# Variants of a minibinder against a RelE/StbE toxin

The target was an addiction module RelE/StbE family toxin from Pseudomonadota.

Target sequence: MKLVWTRLASLDREEIREYIAQDNLAAALALDELMSEKAGWLADHPELGRSGRVTGMREMVAHRHYMLIYDVIGHSLRILRVLHAARQWPPF

Starting binder: MKSLEEMKKDLRIMRKMAKIFIKLHKKWVENGRDPRGKRRLEILRSMMEDFYMYFKEKYKDAPGGKEIAEKLKEAMEIVRALQ

The two are predicted to dock like this:
């Protein structure tokens, strides 16, 4: 499948990088690359995500602290958000 | 709070990752253990480790959760044994 990062997911990635980089720039970059590589796996195997609470959305644990929220529209797998794994989803 | 059905769905996902790993590991060995194949397997193993660690903790207090966590561990151990 074609992998697409939405604007909100890209901003989530930037926020995570900035947060971790305050203490460890190398760790911030390594985690970001790892999440990108895991999203690539997910695009190849969309079934590896679990059904989320929102119909039409799925989720995958990308790191013990982070989760990818995604959907599949046509031949595109779209990463919609990157959330801290302890955060409630959906937000309402 | 996770229902038993949600936890069983997560177990099916973990087992599916293990099946994919086993198939690709076999192909990787047959292809001469190339570095690109190795990196792909390492990433999938990392996904399985993170999945296990996250859901083990999430399930620790749920009814039936310890049993599901043990089955998640079993799938993880298969993948850990394949080098």
């Amino acid at each position: 499948m074609k992998l697409v990062w939405t604007r909100l997911a890209s901003l989530d990635r930037e926020e995570i990088r900035e947060y971790i980089a305050q203490d460890n720039l190398a760790a911030a970059l390594a985690l970001d690359e790892l999440m990108s590589e895991k999203a690539g796996w997910l695009a190849d195997h969309p079934e590896l995500g679990r059904s989320g609470r929102v119909t039409g959305m799925r989720e995958m644990v990308a790191h013990r602290h982070y989760m990818l929220i995604y959907d599949v529209i046509g031949h595109s797998l779209r990463i919609l958000r990157v959330l801290h794994a302890a955060r409630q989803w959906p937000p309402f | 709070m996770k229902s038993l059905e949600e936890m069983k769905k997560d177990l099916r996902i973990m087992r599916k990752m293990a099946k994919i790993f086993i198939k690709l590991h076999k192909k990787w060995v047959e292809n001469g253990r190339d570095p690109r194949g190795k990196r792909r397997l390492e990433i999938l193993r990392s996904m399985m480790e993170d999945f296990y660690m996250y859901f083990k903790e999430k399930y620790k207090d749920a009814p039936g959760g310890k049993e599901i966590a043990e089955k998640l561990k079993e799938a993880m151990e298969i993948v850990r044994a394949l080098q």

Every structure and every effect on binding described here was computed rather than measured.

## 1. M47Q

The first candidate put glutamine in place of M47, on the binder's second helix, where the methionine lay against target K38, W41 and M60. It ranked far lower than the starting design, which remained the baseline. The variant could not be placed on the toxin with confidence. Probably a polar amide was a poor fit among an indole ring, a methionine and the aliphatic stem of a lysine.

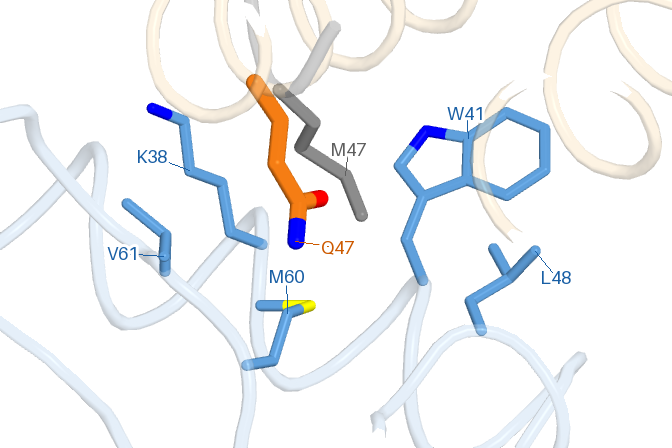
M47Q laid onto the earlier pose near target K38, W41 and M60, with the old side chain gray, the new one orange and target residues blue. Each close-up shows one of several predicted models, with close polar atoms joined by dashes; the text follows the consensus of the predictions, so the two can differ.

## 2. R40K

Binder R40, also on helix 2, rested on target W41, made a backbone hydrogen bond with it and formed a salt bridge with target D44. With lysine there, predicted affinity fell. K40 kept the W41 interactions but not the salt bridge, and binder Y54 lost its hydrogen bond to the backbone of target A85. Positive charge alone seemed insufficient, perhaps because reaching D44 took arginine's longer side chain.

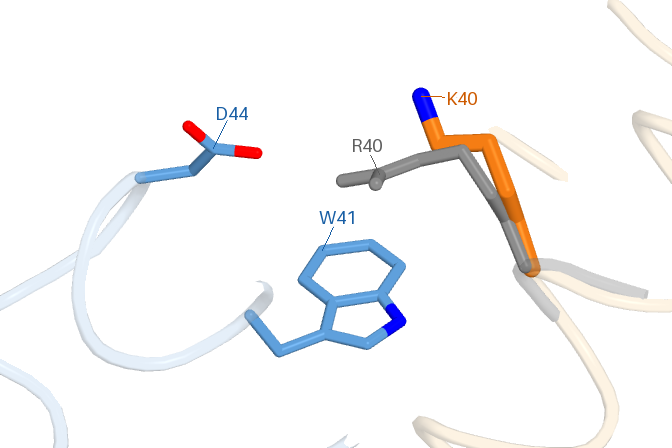
R40K beside target W41 and D44.

## 3. D50L

Further along helix 2, D50 paired with target K38 and touched target H63. A leucine replacement was predicted to bind worse. The binder shifted, bringing L50 against target M57, while binder I20 left target W41, R40 lost its backbone hydrogen bond and I43 left target E37. The salt bridge may have helped hold the helix in register.

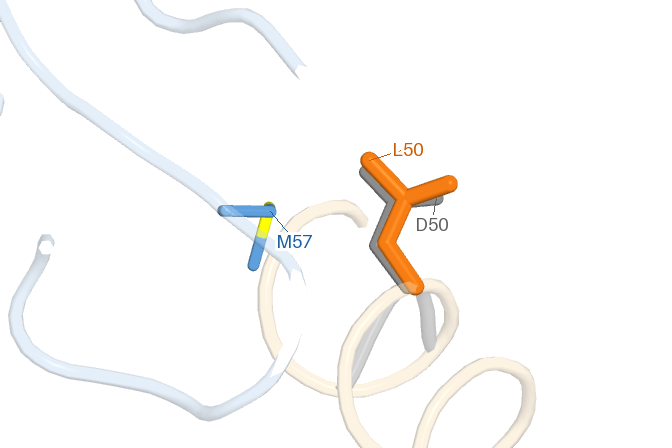
D50L near target M57, with the old binder laid onto the new pose.

## 4. D50A

The same aspartate, partner to target K38 and H63, was next cut back to alanine. Computed binding went down. No reliable pose emerged, but a methyl group cannot pair with lysine, so the missing carboxylate was again the likely cause.

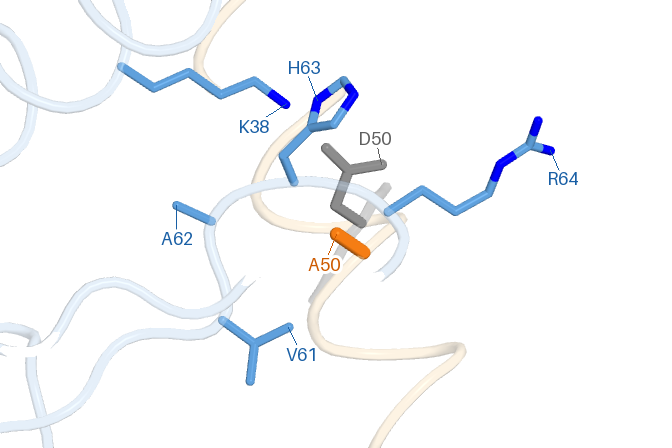
D50A with target K38, H63 and their neighbors.

## 5. K16Y

On the binder's first helix, K16 lay against target E47 and L48. Changing it to tyrosine left the ranking about the same, and the baseline was kept. Y16 retained both neighbors and added a hydrogen bond to E47. However, binder I20 came off L48, and binder Y54 lost target M67 and its bond to A85, so the gain and losses may have cancelled.

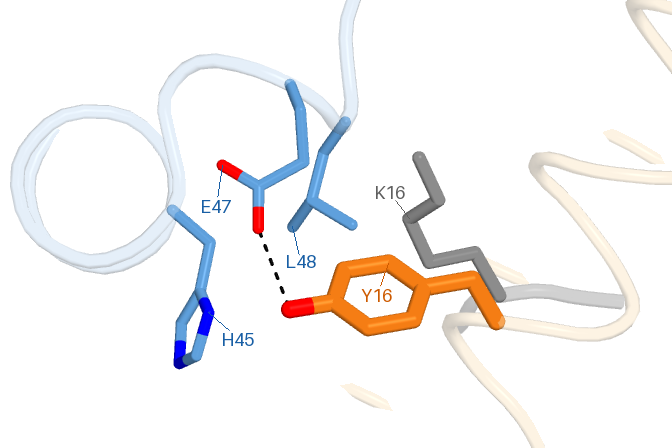
K16Y next to target H45, E47 and L48.

## 6. I13S

This candidate substituted serine for I13, a helix 1 residue nestled against target L48 and R50. The change was predicted to be harmful. Serine only grazed target L48, G49 and R50. The binder's aromatic residues also rearranged: F51 met target V61, F55 left R50 and V61, and Y54 lost its bond to A85. A small polar group probably could not cover the surface that isoleucine had.

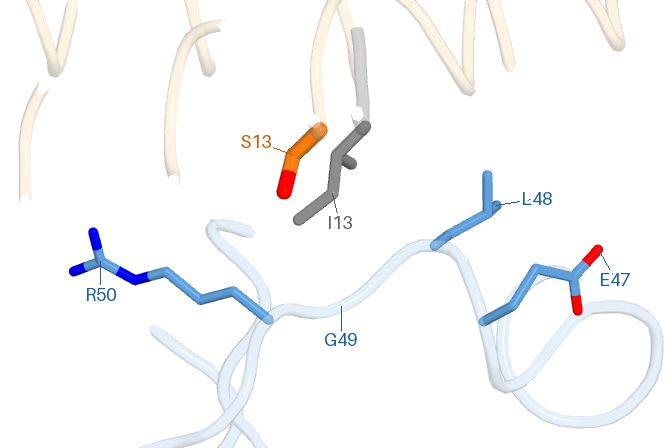
I13S alongside target E47, L48, G49 and R50.

## 7. R39D

R39, on binder helix 2, formed a salt bridge with target E37, and aspartate reversed its charge. Predicted affinity fell sharply. The binding arrangement became uncertain, but the simplest reading was that an attractive pair had turned into a repulsion between carboxylates.

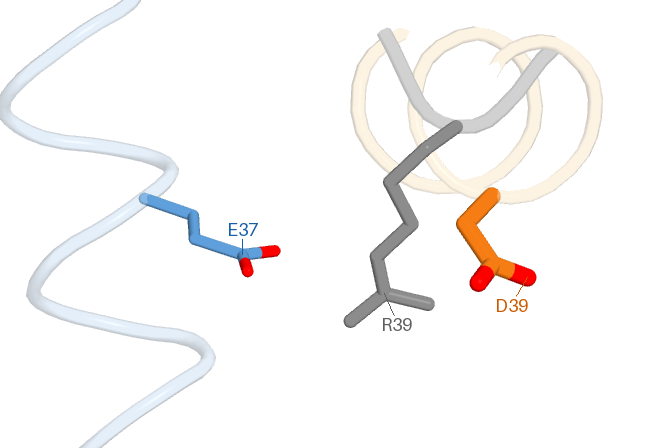
R39D and target E37.

## 8. D10A

Alanine replaced D10, which sat on binder helix 1 against target R50 and formed a salt bridge with it. The candidate ranked far below the baseline and had no well-defined position on the target. Pairing with R50 was probably an important anchor for this end of the helix.

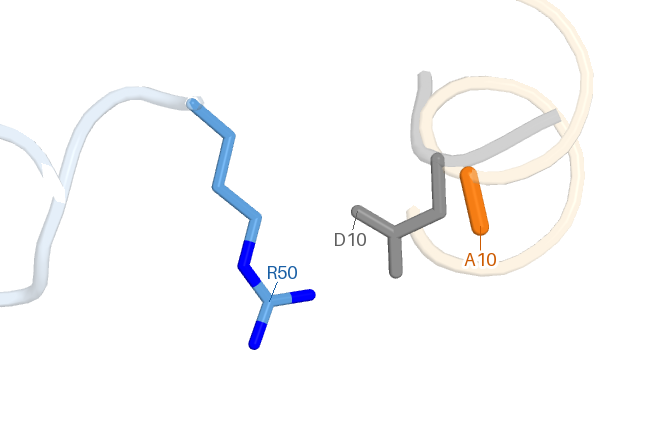
D10A and target R50.

## 9. L44V

L44, a helix 2 residue in contact with target W41, was shortened to valine. This variant was predicted to bind worse. V44 still touched W41, and binder M17 gained target M60, but binder R40 and I43 both lost their hold on the tryptophan. The shape of leucine seemed to matter for how its neighbors fitted around that ring.

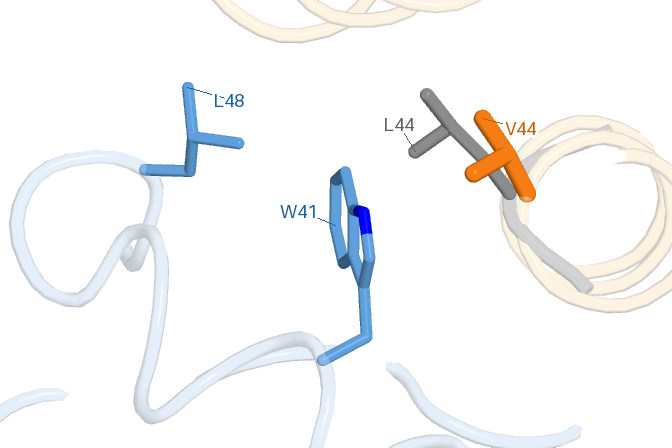
L44V by target W41 and L48.

## 10. R40M

Methionine was tried at binder R40, the arginine that lay on target W41 and paired with D44. Computed binding dropped steeply, and no trustworthy pose was found. Methionine offered a long flexible chain without any charge. Since lysine had cost less, both the positive charge and the guanidinium geometry probably contributed.

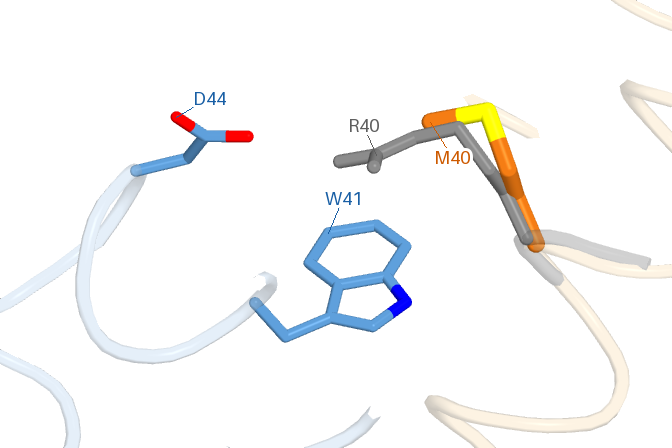
R40M beside target W41 and D44.

## 11. D50S

Serine took the place of binder D50, whose contacts were target K38 and H63. The candidate ranked lower. S50 still touched H63 and made a hydrogen bond to K38, but this neutral bond apparently could not stand in for a salt bridge. Leucine, alanine and serine all pointed to a preference for negative charge here.

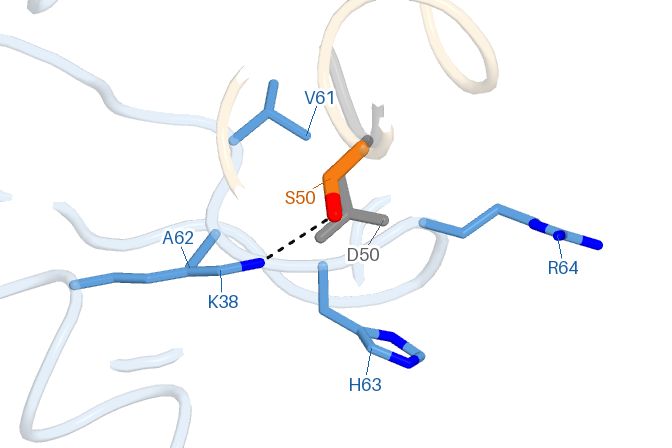
D50S with target K38, H63 and nearby residues.

## 12. M47D

Binder M47, seated among target K38, W41 and M60, was changed to aspartate. The result was predicted to bind far worse, and its placement was too uncertain to read contacts from. Despite the nearby lysine, burying a carboxylate was probably costly. Together with the glutamine result, this suggested a site suited to a nonpolar side chain.

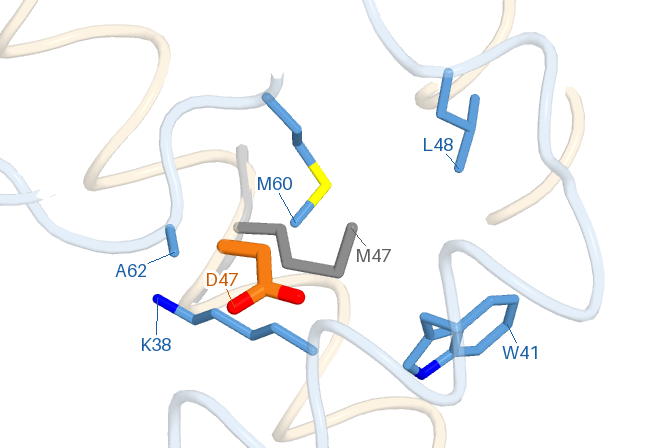
M47D laid onto the earlier pose, near target K38, W41 and M60.

## 13. L24H

L24, on binder helix 1, touched target W41 and was replaced by histidine. Predicted affinity rose markedly, and this candidate became the baseline. H24 also lay against W41, while binder S46 and Y54 lost their hydrogen bonds to target K38 and A85, respectively. The contacts did not explain so large a gain, though a flat, more polar ring may have suited this edge of the tryptophan.

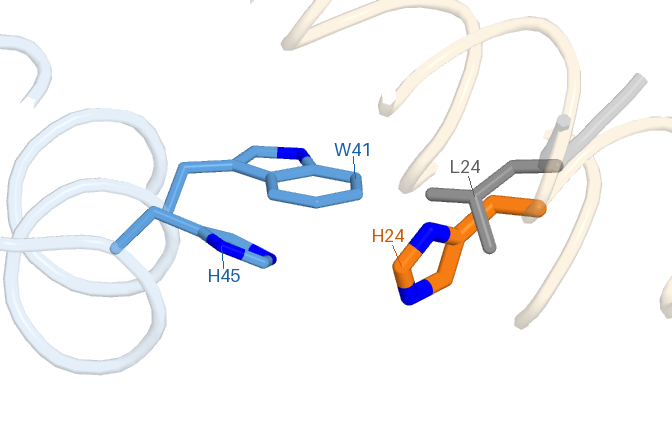
L24H next to target W41 and H45.

## 14. I43V

With H24 in place, I43 on helix 2 was trimmed to valine. The isoleucine had contacted target E37, K38 and W41. The candidate ranked higher, and the change was carried forward. V43 kept those partners and added target L34, and binder S46 regained its hydrogen bond to K38. Removing a little bulk may have let the helix settle more snugly against the target's helix.

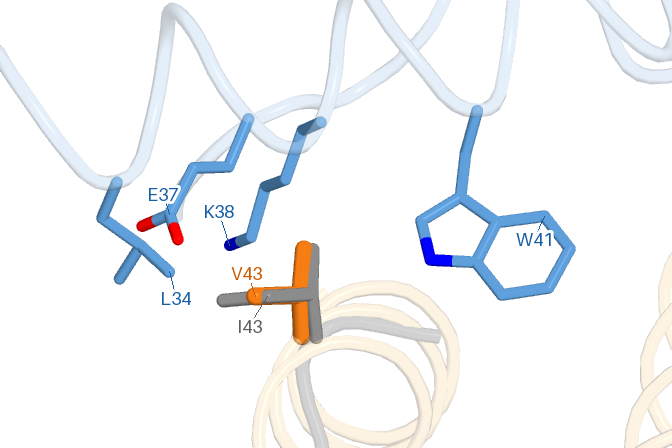
I43V among target L34, E37, K38 and W41.

## 15. L44Y

On the baseline carrying H24 and V43, tyrosine replaced binder L44, which leaned on target W41. Computed binding went down, so leucine stayed. Y44 reached target L48 as well as W41, and binder H24 gained a hydrogen bond to target H45, but binder I20 lost W41. As with valine, a differently sized residue seemed to disturb the packing around the tryptophan.

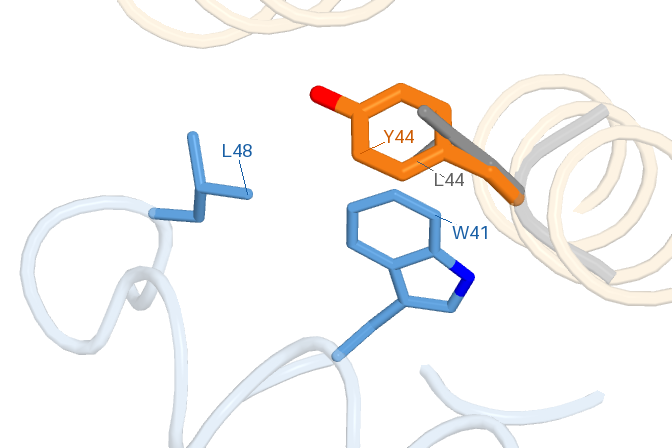
L44Y by target W41 and L48.

## 16. F55G

F55, on binder helix 2, lay over target R50 and V61, and glycine removed its side chain altogether. The change was predicted to be roughly neutral and was not adopted. G55 made no lasting contact with the toxin, which suggested that the phenyl ring had added little despite sitting at the interface.

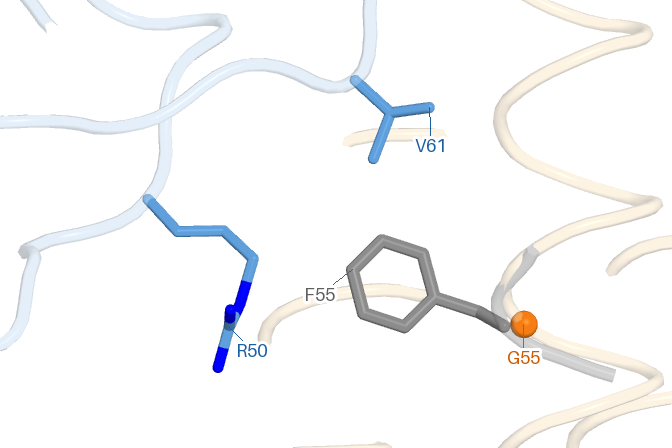
F55G near target R50 and V61.

## 17. M76L

M76, on the binder's third helix, had no consistent contact with the target and was changed to leucine. This was predicted to be helpful, and it was kept. L76 likewise stayed off the target, but binder F51 and Y54 now lay against target R50 and binder Y59 hydrogen-bonded to it, while F55 left R50 and V61. The effect was presumably indirect, perhaps through altered packing between the binder's helices.

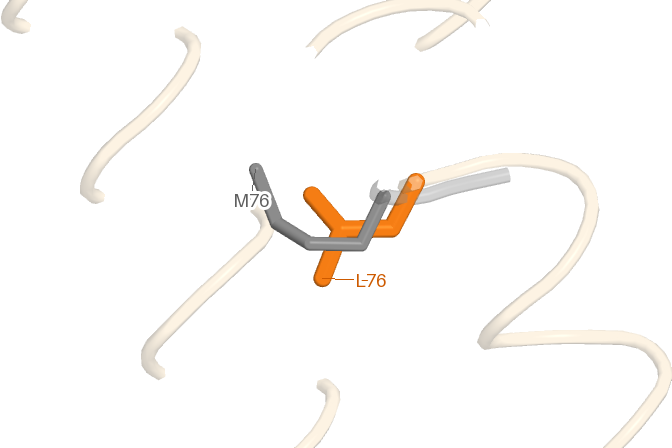
M76L, with no target residue close enough to be drawn.

## The resulting design and what the target favors

The best design combined L24H, I43V and M76L. It ranked far higher than the start, and its interface was predicted with confidence.

Final binder: MKSLEEMKKDLRIMRKMAKIFIKHHKKWVENGRDPRGKRRLEVLRSMMEDFYMYFKEKYKDAPGGKEIAEKLKEALEIVRALQ

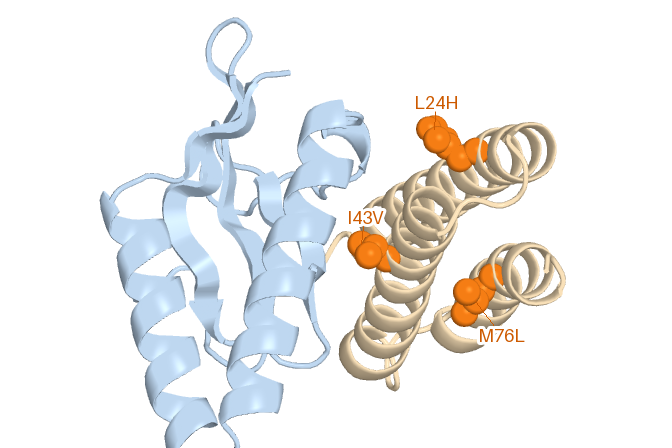
The whole final complex, with the target pale blue, the binder pale orange and the side chains changed by L24H, I43V and M76L as orange spheres.

The predictions favored a closely fitted, mostly nonpolar surface over target W41, L48 and M60. On the binder, that meant methionine at 47 rather than a polar or acidic residue, isoleucine rather than serine at 13, and leucine at 44 rather than the smaller valine or larger tyrosine. Around W41, histidine was preferred at binder position 24 and a compact valine at 43.

They also favored complementary charges around that patch: binder D10 for target R50, binder R39 for target E37, binder R40 for target D44 and binder D50 for target K38. Positions 16 and 55 tolerated the changes tried, and leucine at 76 helped from outside the interface. The changes to avoid, by these predictions, were removing or reversing those charges, swapping R40 even for lysine, putting polar groups at 13 or 47, and adding contacts at the expense of the fit around target W41.